# Side-chain swaps in a nanobody against Hexamita inflata PDI3

The starting design is a 122-residue nanobody set against the protein disulfide isomerase PDI3 of Hexamita inflata, possibly a single domain of it. Nothing here has been assayed: every structure and every effect on binding is a model's prediction.

Target sequence: MIALVVSFSQVLDVTNNLGQEIKKNKYILVNYCDTKNKFCNILKPKYDELAVQMESSQFVIAFIDCSLNKDSCKNNEVNNYPTLNLYISGKLVEEYNFGPKEVVDIKKWLQAWDGKEL

Starting nanobody: QVQLQESGGGLVQAGGSLRLSCAASGNTFNILTWGWYRQAPGKEREFVASIFNVDITFYADSVKGRFTISRDNAKNTVYLQMNSLKPEDTAVYYCAVKLLRGGATFKNNDYWGQGTQVTVSS

Numbering is sequential along each chain, with no antibody scheme. The binder surrounds the target's loop residue Phe98 with Thr33, Tyr37, Phe47, Ser50, Phe52, Ala96 and Lys98. Its CDR2 lies along the target helix bearing Lys108 and Trp109, while CDR3 reaches the target's Glu95 and Glu77. Each variant is compared with the baseline, the best design so far.

## p.Thr33Ala and p.Gly103Val

From what the model says, these swaps likely diminish binding. Binder Thr33, in CDR1, rests against target Phe98, and the backbone of Gly103, in CDR3, hydrogen-bonds to target Glu77. Alanine trims one position and valine stiffens the other, but the variant cannot be placed reliably, so the cause stays open.

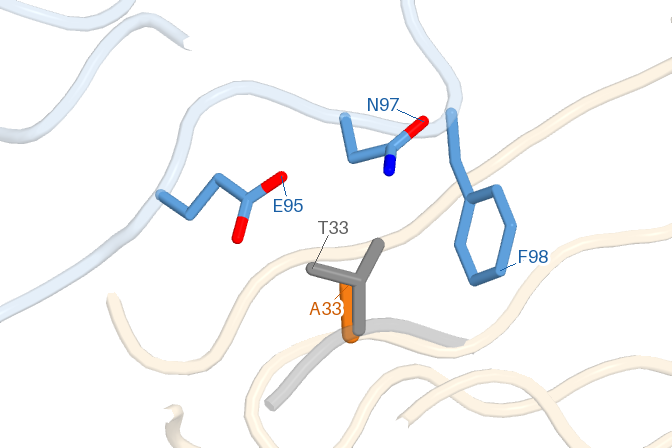
Binder p.Thr33Ala near target Glu95, Asn97 and Phe98, with the old side chain gray, the new one orange and target residues blue. The close-ups each come from a single predicted structure, whose polar contacts are dashed; some don't hold up in repeat predictions, and the text doesn't count them.

## p.Gly35Arg and p.Phe106Arg

What this pair is predicted to do is reduce binding. The binder's new Arg35 presses on target Phe98, and Arg106 reaches target Glu77. However, binder Tyr37 and Phe47 lose Phe98, and Thr57 loses its backbone hydrogen bond to target Lys108. A long arginine in place of glycine may crowd the pocket around Phe98.

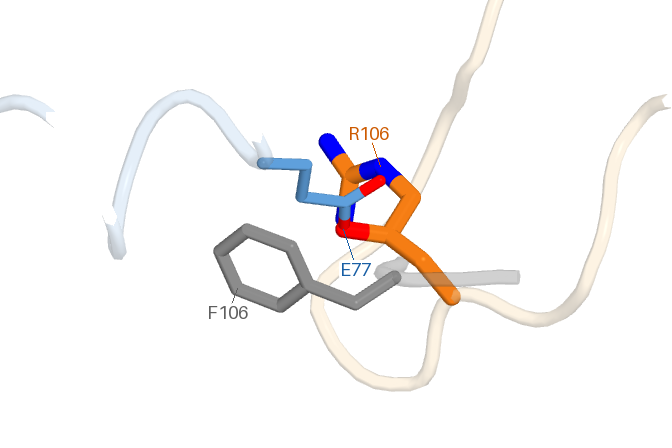
Binder p.Phe106Arg near target Glu77, with the old binder laid onto the new pose.

## p.Thr33Tyr and p.Ala104Asn

With these swaps, the complex is expected to be much less stable. No dependable pose emerges. Binder Ala104 has no lasting target contact, whereas Thr33 adjoins target Phe98, so a tyrosine too bulky for that space is the likelier cause.

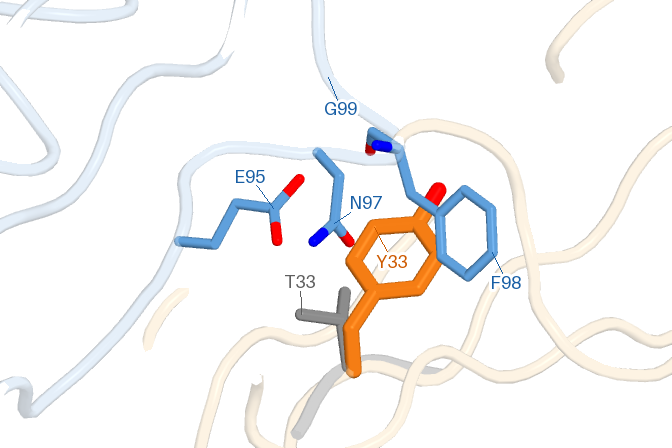
Binder p.Thr33Tyr near target Asn97, Phe98 and Gly99, with the variant laid onto the earlier pose.

## p.Phe52Tyr, p.Gly103Pro, p.Ala104Gly and p.Thr105Ser

Per the model, binding after these swaps stays about level with the baseline. Binder Tyr52, in CDR2, keeps the ring's contacts with target Glu94, Tyr96, Phe98 and Trp109 and adds hydrogen bonds to the backbone of Asn97 and Phe98. Binder Pro103, lacking an amide hydrogen, loses the bond to target Glu77, which Ser105 only grazes. Gain and loss may cancel.

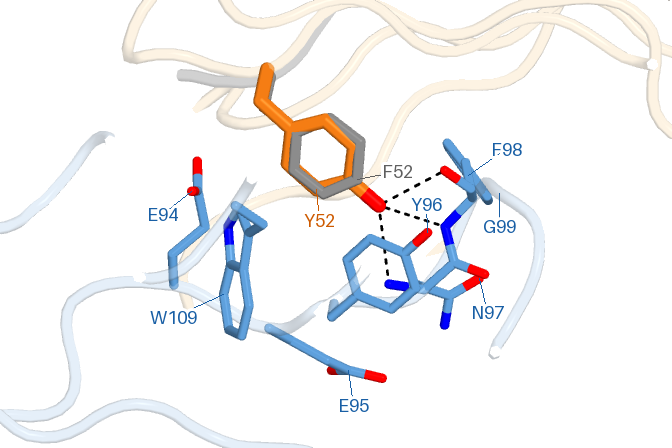
Binder p.Phe52Tyr among target Glu94, Tyr96, Asn97, Phe98 and Trp109.

## p.Ser50Asn, p.Lys98Arg, p.Arg101Tyr and p.Gly103Arg

The model suggests that this set greatly diminishes binding. In the baseline, binder Ser50 hydrogen-bonds to the backbone of target Phe98, and binder Lys98 forms a salt bridge with target Glu95. Larger residues might disturb either, but the variant's placement is too uncertain to tell.

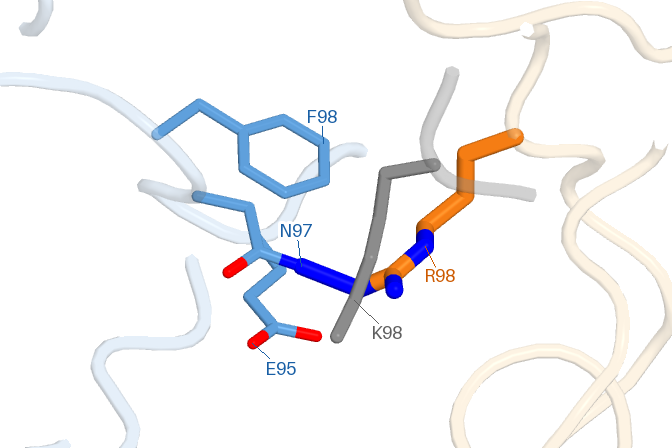
Binder p.Lys98Arg near target Glu95, Asn97 and Phe98.

## p.Phe58Asn and p.Thr105Met

The computed effect of this pair is to reduce binding, and no clear pose results. Binder Phe58, in CDR2, lies against target Tyr96, Pro100, Asp105 and Lys108, while Thr105 holds no regular contact. A small polar asparagine probably cannot cover the surface that the ring does.

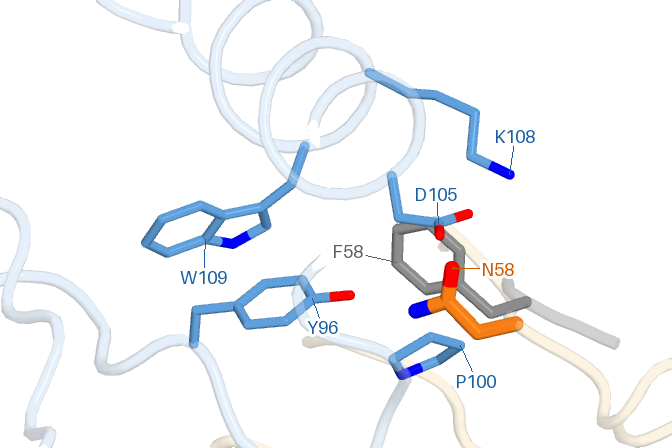
Binder p.Phe58Asn near target Tyr96, Pro100, Asp105 and Lys108.

## p.Ile56Gln, p.Lys98Val and p.Phe106Asn

If the binder acquires these swaps, the complex is predicted to be about as stable as before. Binder Val98 gives up the salt bridge to target Glu95, and Gln56 keeps target Lys108 but leaves Trp109 and Ala112. New hydrogen bonds may compensate, linking binder Asn106, Gly102 and Asn109 to target Asn79, Glu77 and Glu95, respectively.

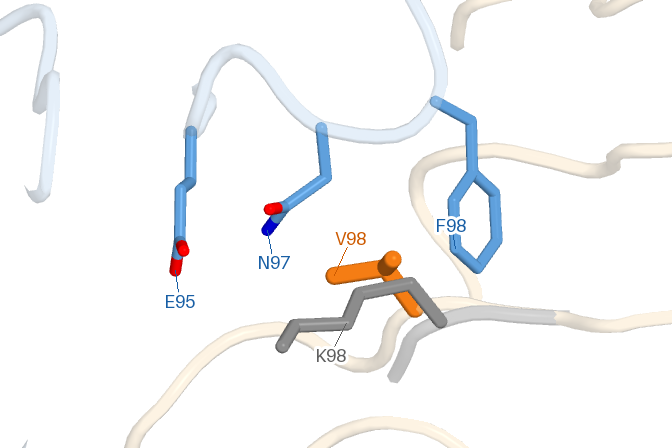
Binder p.Lys98Val near target Glu95, Asn97 and Phe98.

## p.Val54Asn, p.Phe106Pro and p.Asp110Ile

Modelled binding after these swaps moves downward from the baseline. Binder Val54 sits against target Ala112, Trp113 and Lys116, whereas Asn54 only brushes Ala112 and Lys116. Binder Ile110 gains contact with target Phe98. The lost packing could outweigh that gain, or Pro106 could constrain CDR3 unfavorably.

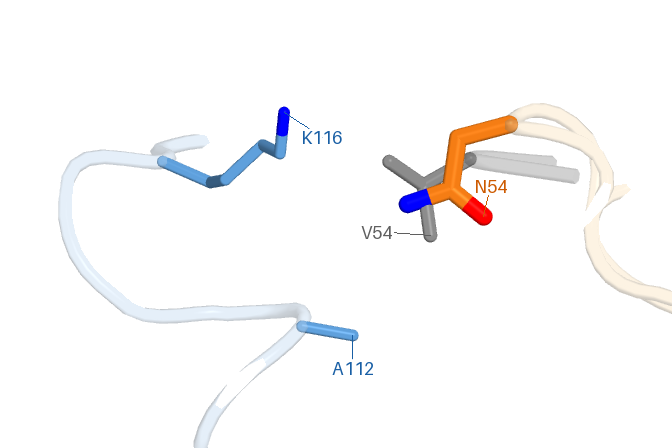
Binder p.Val54Asn near target Ala112 and Lys116, with the old binder laid onto the new pose.

## p.Ser50Asp, p.Phe52Trp and p.Phe106Tyr

Going by the model, these swaps likely diminish binding sharply, and the binder finds no settled position. Its Ser50 and Phe52 both border target Phe98. Burying a charge beside that ring, or forcing in a larger indole, could each be costly.

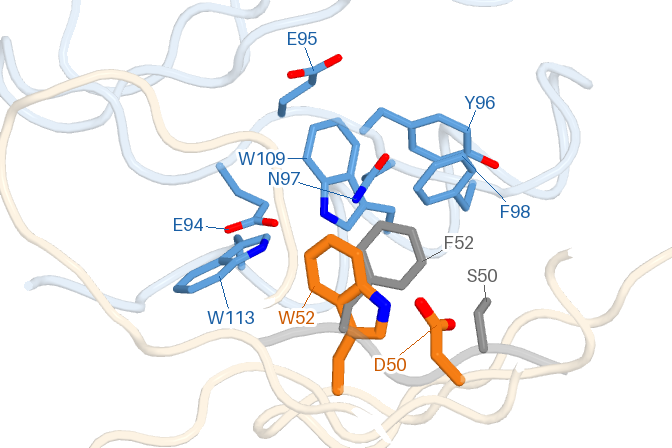
Binder p.Phe52Trp and p.Ser50Asp near target Glu94, Tyr96, Phe98 and Trp109.

## p.Phe52Tyr, p.Thr57Glu and p.Arg101Lys

What these swaps do, in the prediction, is boost binding, and the variant becomes the baseline. Binder Tyr52 again bonds to the backbone of target Asn97 and Phe98, this time with Gly103 intact. Binder Glu57 retains the main-chain bond to target Lys108, and Lys101 bonds to the backbone of target Glu77, where arginine had no stable contact. The added hydrogen bonds plausibly contribute together.

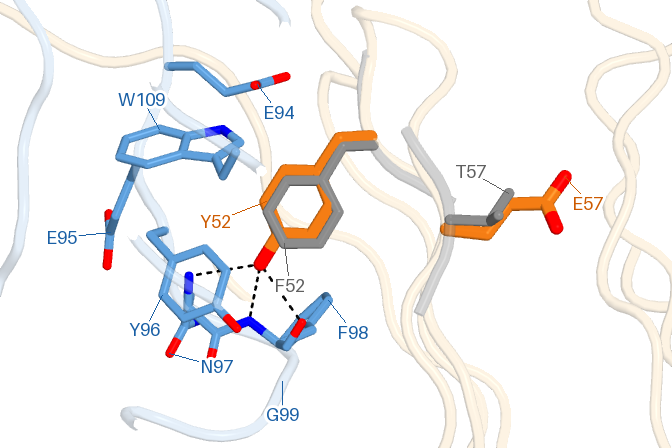
Binder p.Phe52Tyr and p.Thr57Glu, with target Glu94, Asn97, Phe98 and Trp109 drawn.

## p.Ser50Ile and p.Tyr52Met

Given this pair, the complex is expected to be far less stable, with no trustworthy pose. The swaps remove the binder hydroxyls that engage the target backbone at Asn97 and Phe98, along with an aromatic ring. Hydrophobic bulk alone appears to be a poor substitute.

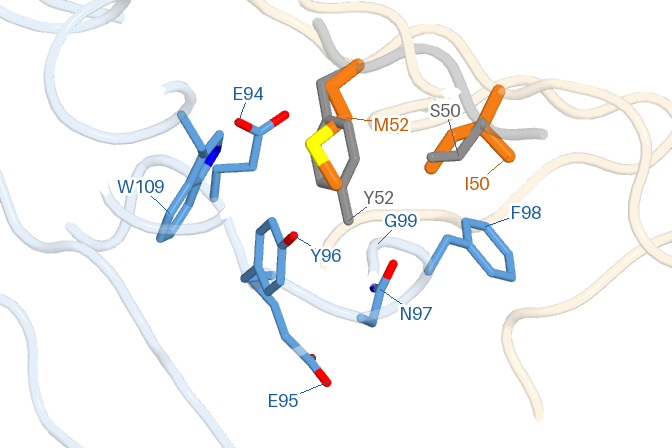
Binder p.Tyr52Met and p.Ser50Ile near target Asn97, Phe98 and Trp109.

## p.Phe29Ser, p.Thr33Ala, p.Lys101Pro and p.Phe106Thr

Per the model, binding after these swaps moves steeply upward, making this the new baseline. The pose shifts. Binder Pro101 leaves target Glu77 for the nonpolar Val93 and Leu118, and Ala33 still meets target Phe98. Binder Tyr52 trades its backbone bonds for one to target Glu94, while Tyr37 bonds to the backbone of target Asn97. Binder Ser29 and Thr106 make no lasting contact.

Proline's hydrophobic contact and alanine's small size may favor this seating. Since p.Thr33Ala also appeared in a variant that fared worse, its effect may depend on the accompanying swaps.

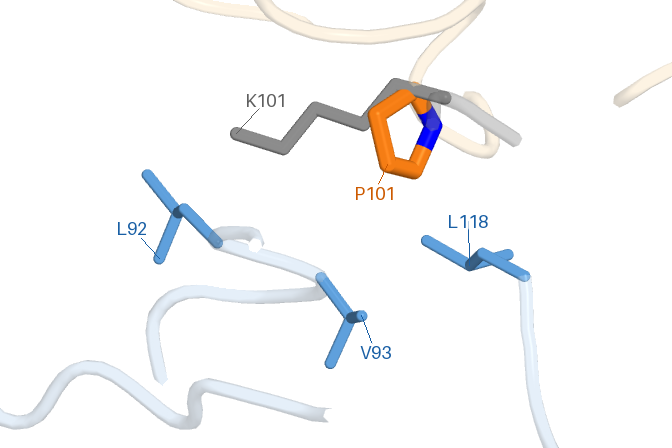
Binder p.Lys101Pro near target Leu92, Val93 and Leu118, with the old binder laid onto the new pose.

## p.Phe58Asn and p.Lys98Tyr

From what the model says, this pair likely weakens binding greatly and leaves the pose unresolved. In the baseline, binder Phe58 spans target Gly99, Pro100, Asp105, Lys108 and Trp109, and binder Lys98 hydrogen-bonds to target Glu95 and Asn97. Either loss could matter, though p.Phe58Asn has now twice accompanied a decline.

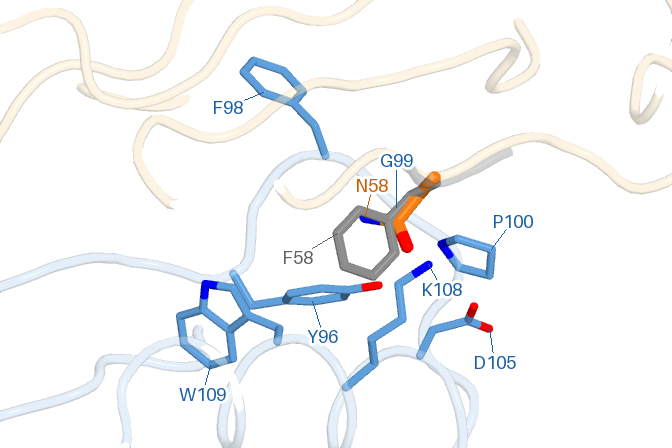
Binder p.Phe58Asn near target Gly99, Pro100, Asp105, Lys108 and Trp109.

## p.Ala33Thr, p.Tyr52Phe and p.Thr106Phe

The predicted effect of these reversions is to reduce binding markedly. The pose shifts again. Without a hydroxyl, binder Phe52 cannot hydrogen-bond to target Glu94, and it also leaves target Phe98. Binder Tyr37 loses its bond to target Asn97. Pro101 is still present, so it evidently cannot sustain the earlier gain without at least one of the reverted residues.

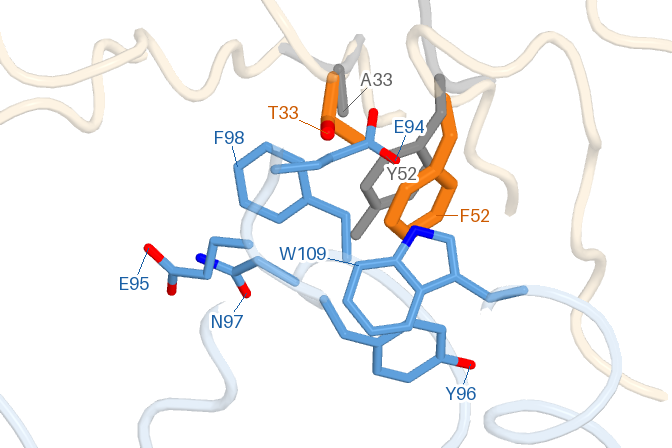
Binder p.Tyr52Phe and p.Ala33Thr near target Glu94, Tyr96 and Phe98, with the old binder laid onto the new pose.

## p.Val54Asn and p.Asp110Ile

Assuming the binder acquires this pair, the complex is predicted to be more stable, and the variant becomes the baseline. Binder Ile110 exchanges aspartate's hydrogen bond to target Asn97 for nonpolar contact with Phe98, and binder Lys107 reaches target Glu77.

Both swaps fared worse alongside p.Phe106Pro. Here that proline is absent, and binder Val54 only skims target Ala112, so replacing it probably costs little.

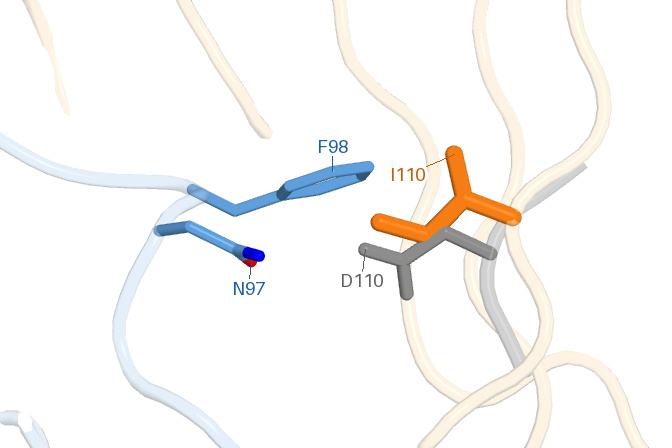
Binder p.Asp110Ile near target Asn97 and Phe98.

## p.Ile56Leu, p.Leu100Arg and p.Pro101Arg

Computed binding after these swaps moves downward, so the baseline stands. Binder Arg101 forms salt bridges with target Glu94 and Glu95, Arg100 bonds to the backbone of target Leu118, and Leu56 meets target Lys108. Yet proline's contact with target Val93 and Leu118 is gone, and binder Tyr52 loses target Glu94 and Phe98. The new charge pairs apparently do not repay those losses.

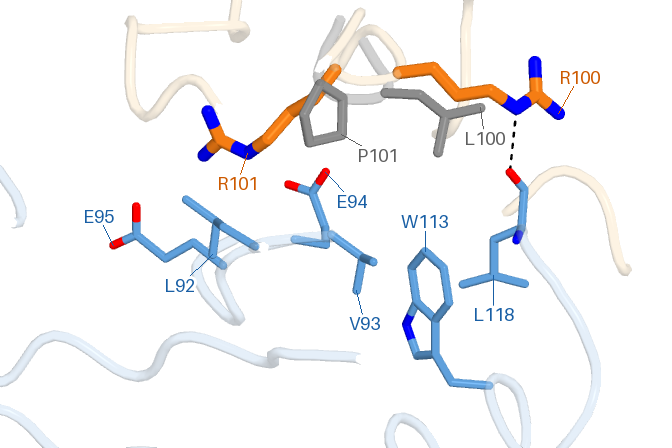
Binder p.Pro101Arg and p.Leu100Arg near target Val93, Glu94, Glu95 and Leu118.

## The final design

The best design carries p.Phe29Ser, p.Thr33Ala, p.Phe52Tyr, p.Val54Asn, p.Thr57Glu, p.Arg101Pro, p.Phe106Thr and p.Asp110Ile. It is predicted to bind far better than the start, and its interface is modelled with confidence, although binder Asp61 sits near the like-charged target Glu102.

Final nanobody: QVQLQESGGGLVQAGGSLRLSCAASGNTSNILAWGWYRQAPGKEREFVASIYNNDIEFYADSVKGRFTISRDNAKNTVYLQMNSLKPEDTAVYYCAVKLLPGGATTKNNIYWGQGTQVTVSS

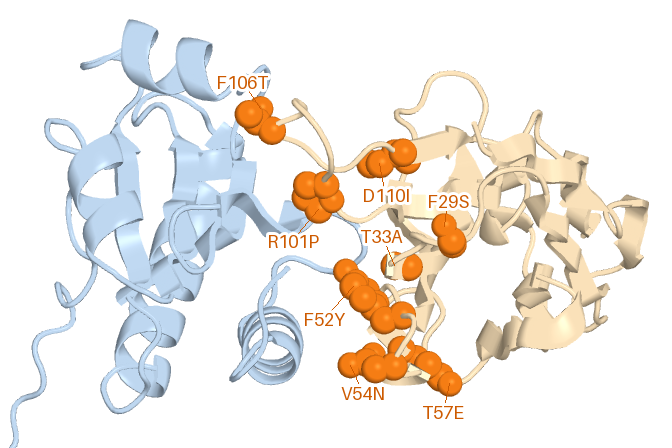
The whole final complex, with the target pale blue, the binder pale orange and side chains that differ from the start as orange spheres.

## What this target wants from a binder

The predictions favor a close, largely nonpolar enclosure for target Phe98: small binder residues at 33, 35 and 50, aromatics at 37, 47 and 52, and isoleucine at 110. Binder Tyr37, Ser50 and Tyr52 also offer hydroxyls to the target's Asn97 backbone, Phe98 backbone and Glu94, respectively.

Around this core, they favor binder Phe58 across target Pro100 and the neighboring helix, and Pro101 against target Val93 and Leu118. Binder Lys98 suits the acidic strand at target Glu94 and Glu95, though valine was tolerated alongside other swaps.

They disfavor bulk at binder positions 33 and 35, replacing Ser50, removing the ring at 52 or 58, and adding salt bridges at the expense of core packing. Every swap came with others, so these preferences remain inferences from combinations.